A nanobody against a Myxococcota VHL beta domain protein

This site asks a binder to handle charge and grease together. On the target, a von Hippel-Lindau disease tumour suppressor beta domain-containing protein from Myxococcota, a long loop mixes acidic side chains with prolines and aliphatic residues, next to strands bearing aromatic rings. Covering the nonpolar parts risks taking water from the carboxylates without offering them a partner. The structures and binding effects described here are all computed, and none is measured.

Target: MPYRDDIEAHERHLEALTQERDEARAGLERARAALASAVAEMNDLPPEADIPWRSLHGGEPVRVTFLNDTDETLSLRWISYDGREREEVTIVPGGQREVESFVAHLWRMVDRAGIVRWQGYLRAAVPEIRTRRS

Starting nanobody: QVQLVESGGGLVQPGGSLRLSCAASGFTNEMFFQGWYRQAPGKQRELVAKFFSADLTYYADSVKGRFTISGDNAKNTVYLQMNSLKPEDTAVYYCNAIALSVTSPADFKRYWGQGTQVTVSS

Modelled complex:
């Protein structure tokens, strides 16, 4: 049957493509790991760094209130495990925002000019964080 | 008063092991990061290892694969497991901590322990 032979050939081809895909994925994962290590060495976290300036895994859940005592709107940003910022919310002048996060997560409040008005790691014993007045 | 207390130093034969401990006290409402430095006679103080979290640690090239830094958040203590010790590991080992206030994160303080002697000799 011509259709049966074609089906078996396609099945063997699909198996070969699956093997190639799996090997390519493994190679990509190794390359990503190598790149992440090189980037950490070059840009954000040298071996002698005192402060990692990124959120750390393994912290317990916390609830923290951020209070904006400035006369500007502030961007409240979470700093990821690889050191990248993510804006979560904005806080109007005199306003406040509560977040659910984790101990040892790093946060920033940034003004419209891009100036960091506050940054720090969350601790369970400090449930309220107030910016400096300008 | 912030204090860092090292322990676990001593005399050991080449190929032996030691475990150093650094207990931190006097930190209130602060995030702090601990590490180990060492200073051999006639040499400058050098970084050995830093502990930021179980998933983020750093080692000097000369100790990679032989030394392991770990932490115990319940006791505010870091440990340095030193295996396959060599004569060139002989030094005074100093615990270091960087404390970062949640309320004034731009202000951080550096603290040092008194040091513990490690001697690797036949």
């Amino acid at each position: 049957m011509p259709y049966r032979d074609d089906i078996e050939a396609h099945e063997r081809h699909l198996e070969a493509l699956t093997q190639e895909r799996d090997e390519a994925r493994a190679g990509l994962e190794r390359a990503r790991a190598a790149l992440a290590s090189a980037v950490a060495e070059m840009n954000d976290l040298p071996p002698e760094a005192d402060i990692p300036w990124r959120s750390l895994h393994g912290g317990e859940p916390v609830r923290v209130t951020f209070l904006n005592d400035t006369d500007e709107t502030l961007s409240l940003r979470w700093i990821s495990y690889d050191g990248r910022e993510r804006e979560e919310v904005t806080i109007v002048p005199g306003g406040q925002r509560e977040v659910e996060s984790f101990v040892a997560h790093l946060w920033r409040m940034v003004d419209r000019a891009g100036i960091v008005r506050w940054q720090g790691y969350l601790r369970a014993a400090v449930p309220e964080i107030r910016t400096r007045r300008s | 008063q912030v204090q860092l207390v090292e322990s676990g130093g001593g005399l050991v034969q080449p190929g032996g092991s030691l475990r150093l401990s650094c207990a931190a006290s006097g930190f209130t409402n602060e995030m702090f990061f601990q590490g180990w430095y060492r200073q051999a006679p006639g040499k400058q103080r050098e970084l050995v290892a830093k502990f930021f979290s179980a998933d983020l640690t750093y080692y000097a090239d000369s100790v990679k694969g032989r030394f392991t830094i770990s932490g115990d958040n319940a006791k505010n203590t870091v440990y340095l497991q030193m295996n396959s010790l060599k004569p060139e590991d002989t030094a005074v080992y100093y615990c270091n901590a960087i404390a970062l206030s949640v309320t004034s994160p731009a202000d951080f303080k550096r603290y040092w322990g008194q040091g513990t002697q490690v001697t690797v000799s036949s």

Numbering runs sequentially along each chain, not by an antibody convention. Mutations are always in the binder, and each design is built on and compared with the reference, the best design so far.

The first design combines Asn29→Tyr in CDR1 and Ile98→Tyr in CDR3. Asn29 grazes target Ala125 and Val126, while Ile98 rests on target Asp50 and Ile51. Computed binding goes down. Tyr98 adds a hydrogen bond to Asp50, but the pose shifts, Tyr29 only brushes target Arg132, and binder Met31 leaves target Ala104 and Tyr121. The new polar contact may not repay the disturbed packing.

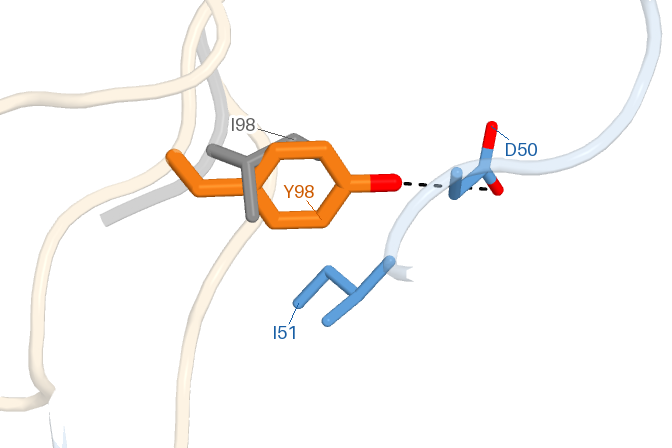
Ile98→Tyr beside target Asp50 and Ile51, with the old side chain gray, the new one orange and target residues blue. Dashes in these pictures mark polar contacts in a single prediction; the text counts only contacts that most of the models share.

Next come Leu56→Val in CDR2 and Arg110→Lys in CDR3. Binder Leu56 lightly touches target Leu45, Pro52, Arg54 and Leu56, and Arg110 forms a salt bridge with target Asp50. The pair is expected to hurt. Val56 sits against the target's Leu56 and Lys110 keeps the bridge, but binder Lys50 loses its hydrogen bond to the target Glu48 backbone and binder Tyr58 leaves target Leu45. Small losses along the loop may be responsible.

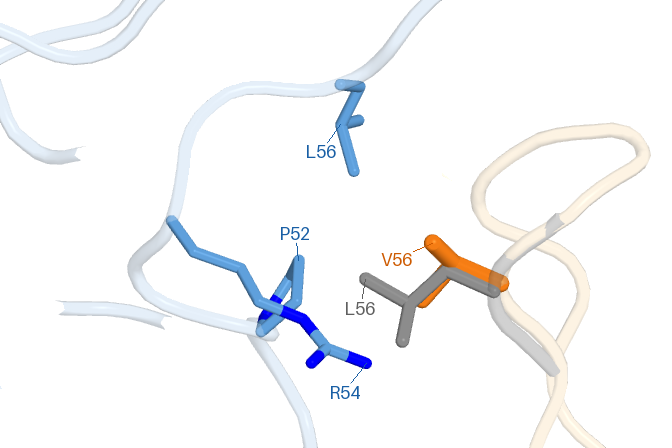
Leu56→Val near target Pro52, Arg54 and Leu56.

Leu56→Phe alters the same lightly engaged position, together with Leu100→Val in CDR3, where leucine lies against target Ile51, Trp53 and Tyr121. Predicted affinity decreases. Phe56 meets target Pro52 and Leu56, but Val100 hardly reaches Ile51 and Tyr121, and binder Lys50 loses its backbone partners. Valine is probably too short for this hydrophobic patch, though Phe56 may share the blame.

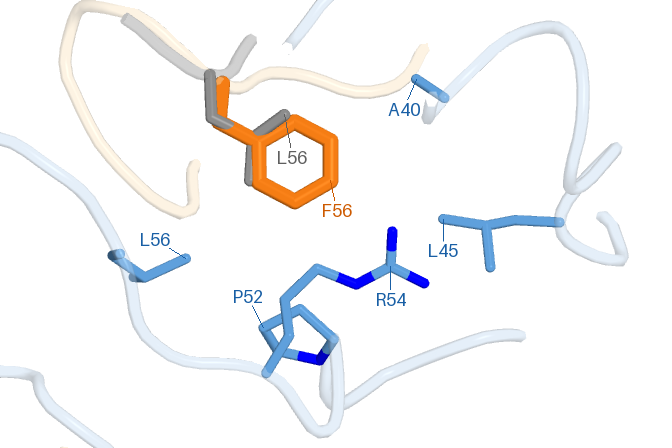
Leu56→Phe among target Ala40, Leu45, Pro52, Arg54 and Leu56.

Phe33→Ile and Phe52→Met replace two aromatic rings. Phe33 in CDR1 contacts target Ile51, Pro52, Leu56 and Tyr121, and Phe52 in CDR2 covers target Leu45, Asp50 and Pro52. Computed binding goes down sharply, and no reliable pose emerges. Both rings meet Pro52, and aromatic faces pair well with proline, so hydrophobicity alone may be insufficient.

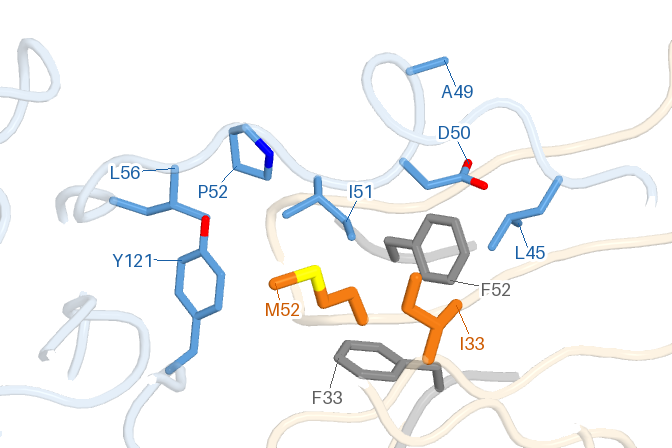
Phe33→Ile and Phe52→Met around target Leu45, Ile51, Pro52 and Tyr121.

Another design pairs Tyr58→Ile in CDR2 with Ile98→Met. Tyr58 lies on target Leu45 and Pro47, and Ile98 on target Asp50 and Ile51. This is predicted to be very harmful. The complex cannot be placed with confidence, so contacts offer no explanation.

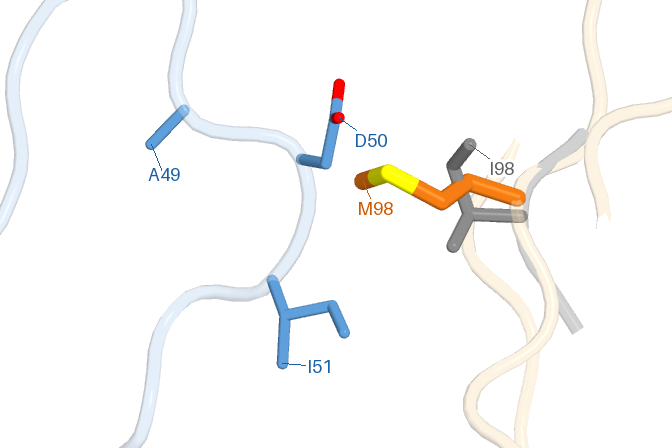
Ile98→Met, laid onto the reference pose, near target Ala49, Asp50 and Ile51.

Glu30→His changes a CDR1 residue that skims target Arg123. It comes with Lys50→Arg in CDR2, where lysine bridges to target Asp50 and hydrogen bonds to the backbone of Glu48 and Ala49. Predicted affinity decreases greatly. His30 stays peripheral, Arg50 finds no stable partner, and the shifted binder loses packing on target Leu45. A broad guanidinium may fit poorly where a compact ammonium group sat.

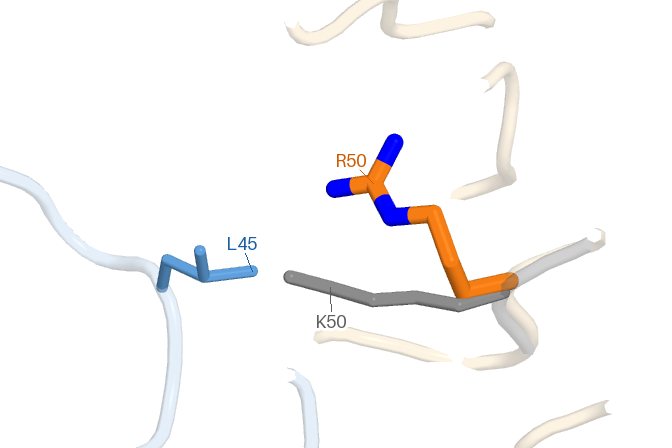
Lys50→Arg with target Leu45.

Lys50→Arg returns alongside Ser104→Thr, at a CDR3 position with no persistent target contact. The combination is expected to hurt. This time Arg50 keeps the links to target Asp50 and Ala49, and Thr104 grazes target Arg132. Yet the pose moves again, and binder Phe52 and Tyr58 again leave Leu45, suggesting that arginine disturbs its neighbours even when it pairs its charge.

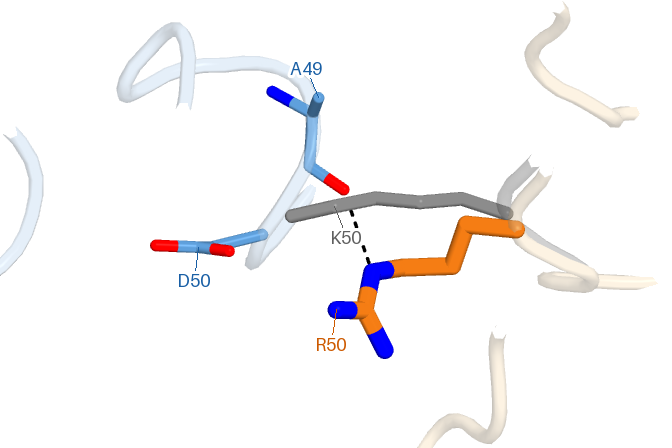
Lys50→Arg beside target Ala49 and Asp50.

Tyr58→Leu replaces the ring on target Leu45 and Pro47, while Val102→Thr alters a CDR3 residue that contacts target Arg123 and Val126 and makes a backbone hydrogen bond to Trp118. Computed binding goes up, and this becomes the reference. Leu58 settles on target Leu45 and Ala49. Thr102 keeps Trp118 and Val126 but not Arg123, and binder Lys50 gives up target Glu48. Leucine may suit that small aliphatic surface, although neither mutation is tested alone.

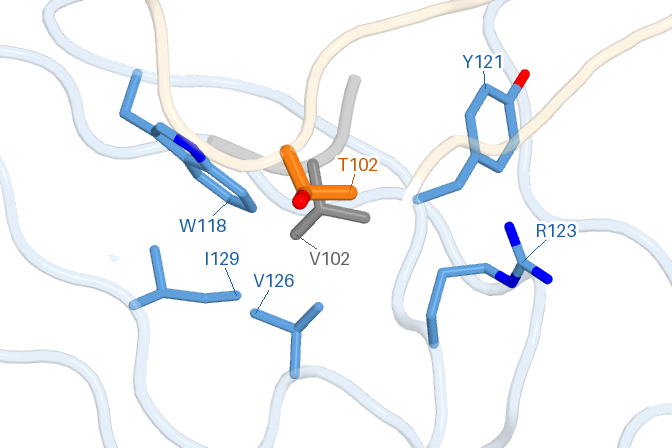
Val102→Thr among target Trp118, Tyr121, Arg123, Val126 and Ile129.

From there, Thr102→Ile changes the residue against target Trp118 and Val126, and Phe108→Ala removes a CDR3 ring from target Ile51. These mutations are expected to hurt badly. The pose shifts, Ile102 loses the backbone hydrogen bond, and Ala108 scarcely reaches Ile51. Isoleucine may be too bulky for its place, alanine too small, or both.

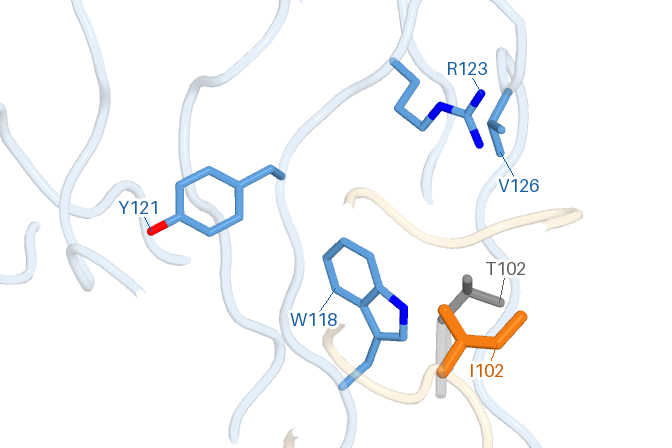
Thr102→Ile near target Trp118, Tyr121, Arg123 and Val126.

The same two residues, with the same starting contacts, now undergo Thr102→Val and Phe108→Pro. Predicted affinity increases, making this the new reference. The restored valine keeps the Trp118 hydrogen bond and nestles against target Val126 and Ile129, while Pro108 maintains contact with Ile51. Valine offers a fully nonpolar surface and proline may stiffen CDR3, but their contributions cannot be separated.

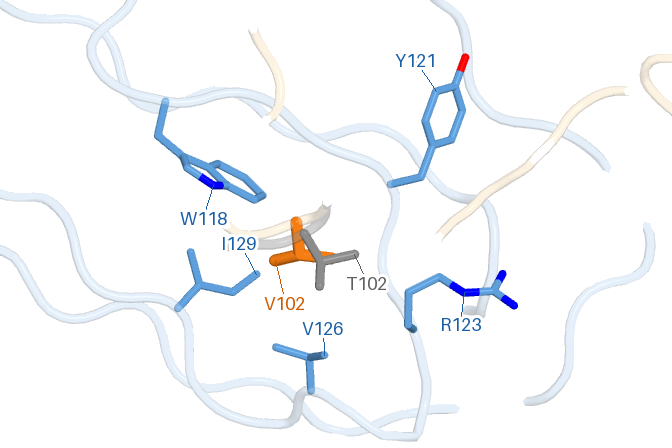
Thr102→Val among target Trp118, Tyr121, Arg123, Val126 and Ile129.

Phe33→Leu and Ile98→Leu change two residues that share target Ile51, with Phe33 also reaching Pro52, Leu56 and Tyr121. Computed binding goes down steeply, leaving no trustworthy pose. Both replacements are hydrophobic, so shape seems to matter at one or both positions.

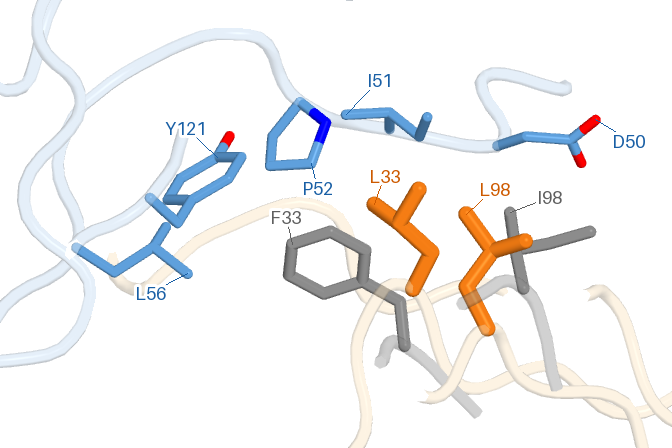
Phe33→Leu and Ile98→Leu, laid onto the reference pose, near target Asp50, Ile51, Pro52, Leu56 and Tyr121.

In CDR2, Ser53→Lys and Tyr59→Arg replace residues lying against target Leu56 and Ser37, respectively. The result is predicted to be very harmful, with no dependable placement of the binder. Long cations may be hard to accommodate against these uncharged partners, but there are no contacts to confirm it.

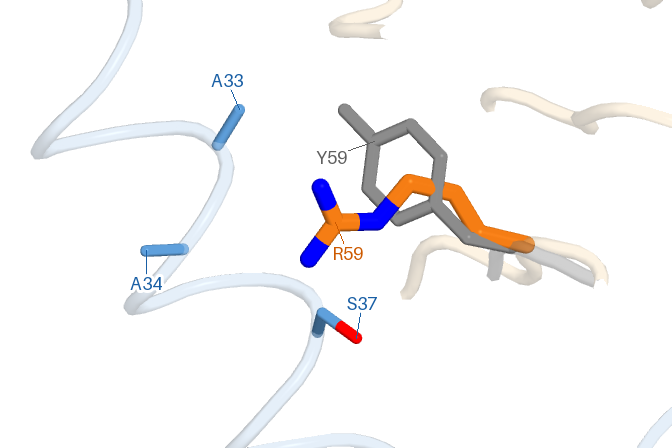
Tyr59→Arg, laid onto the reference pose, near target Ala33, Ala34 and Ser37.

Phe33→Tyr adds a hydroxyl to the ring on target Ile51, Pro52, Leu56 and Tyr121, and Arg110→Gln removes a charge paired with target Asp50. Predicted affinity decreases markedly. The binder adopts a different pose, with Tyr33 on target Leu45 and Pro46 and Gln110 hydrogen bonded to target Asn43. A hydroxyl in the nonpolar patch or the missing salt bridge could each undermine the original arrangement.

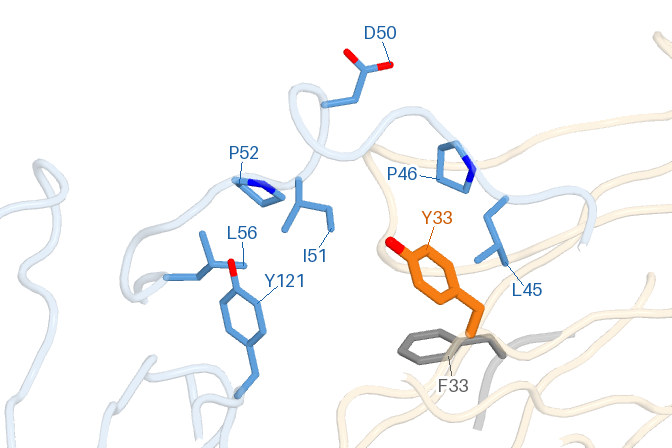
Phe33→Tyr with target Leu45, Pro46, Ile51, Pro52 and Tyr121.

Lys50→Arg and Arg110→Lys swap the two cations that bridge to target Asp50, of which Lys50 also binds the Ala49 backbone. The swap is expected to hurt severely. In the shifted pose both bridges vanish: Arg50 has no lasting contact and Lys110 lies on target Leu45. Net charge is unchanged, which points to geometry.

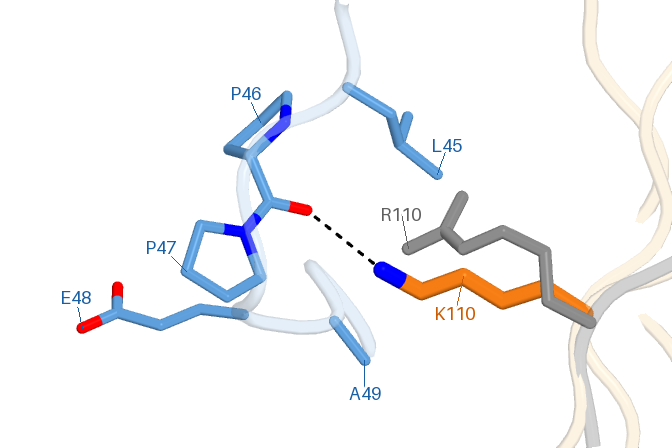
Arg110→Lys along the target loop from Leu45 to Ala49.

With Asn29→Phe and Ser53→Met, larger hydrophobes replace residues touching target Val126 and Leu56, respectively. Computed binding goes down a long way. Phe29 finds no steady partner, and Met53 reaches target Ala104 and Tyr121 as the pose moves. Binder Met31 loses Tyr121 and Arg123, and binder Phe33 loses target Leu56, so Met53 may be competing for occupied surface.

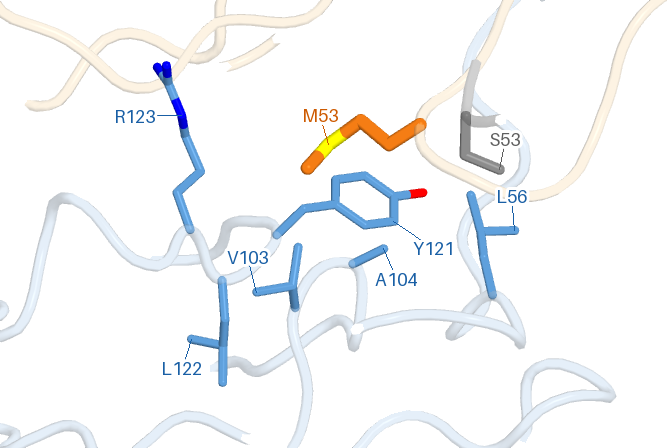
Ser53→Met near target Leu56, Ala104, Tyr121 and Arg123.

Phe52→Tyr and Leu58→Asn add polarity where both old residues cover target Leu45 and Ala49, and Phe52 also meets Asp50 and Pro52. This is predicted to be harmful. Tyr52 gains a hydrogen bond to the Asp50 backbone, but the pose shifts, it leaves Leu45 and Ala49, and Asn58 makes no stable contact. The lost nonpolar cover probably outweighs the new bond.

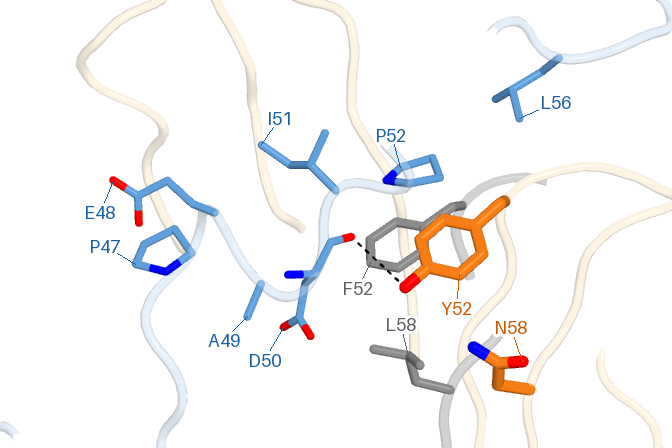
Phe52→Tyr and Leu58→Asn along the target loop, including Ala49, Asp50 and Pro52.

The best design overall differs from the start by Tyr58→Leu and Phe108→Pro, with position 102 back to valine. Its predicted affinity exceeds that of the start, and its interface is modelled with confidence.

Final nanobody: QVQLVESGGGLVQPGGSLRLSCAASGFTNEMFFQGWYRQAPGKQRELVAKFFSADLTLYADSVKGRFTISGDNAKNTVYLQMNSLKPEDTAVYYCNAIALSVTSPADPKRYWGQGTQVTVSS

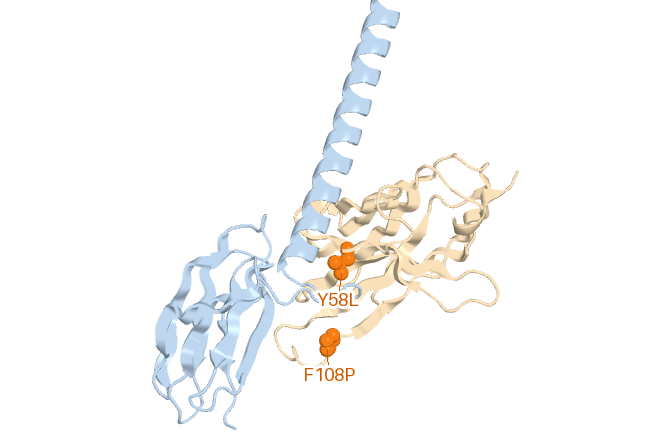
The final complex, with the target pale blue, the binder pale orange and side chains that differ from the start as orange spheres.

The predictions favor a binder that pairs target Asp50 with Lys50 and Arg110, in that arrangement, and surrounds it with fitted nonpolar side chains. Binder Phe33, Phe52, Ile98 and Leu100 cover the patch formed by target Ile51, Pro52 and Tyr121, with Pro108 also on Ile51 and Met31 on Tyr121. Leu58 suits target Leu45 and Ala49, and a compact Val102 fits against target Val126 and Ile129 while its backbone bonds to Trp118. At the rim, the final model has salt bridges from binder Asp55 and Lys64 to target Arg32 and Glu41, which no mutation probes.

Because mutations come in pairs, the warnings are inferences. The predictions disfavor arginine at binder position 50, replacing Phe33 or Ile98, shortening Leu100, enlarging Asn29 or Ser53, and trading nonpolar cover of target Leu45 for an extra hydrogen bond.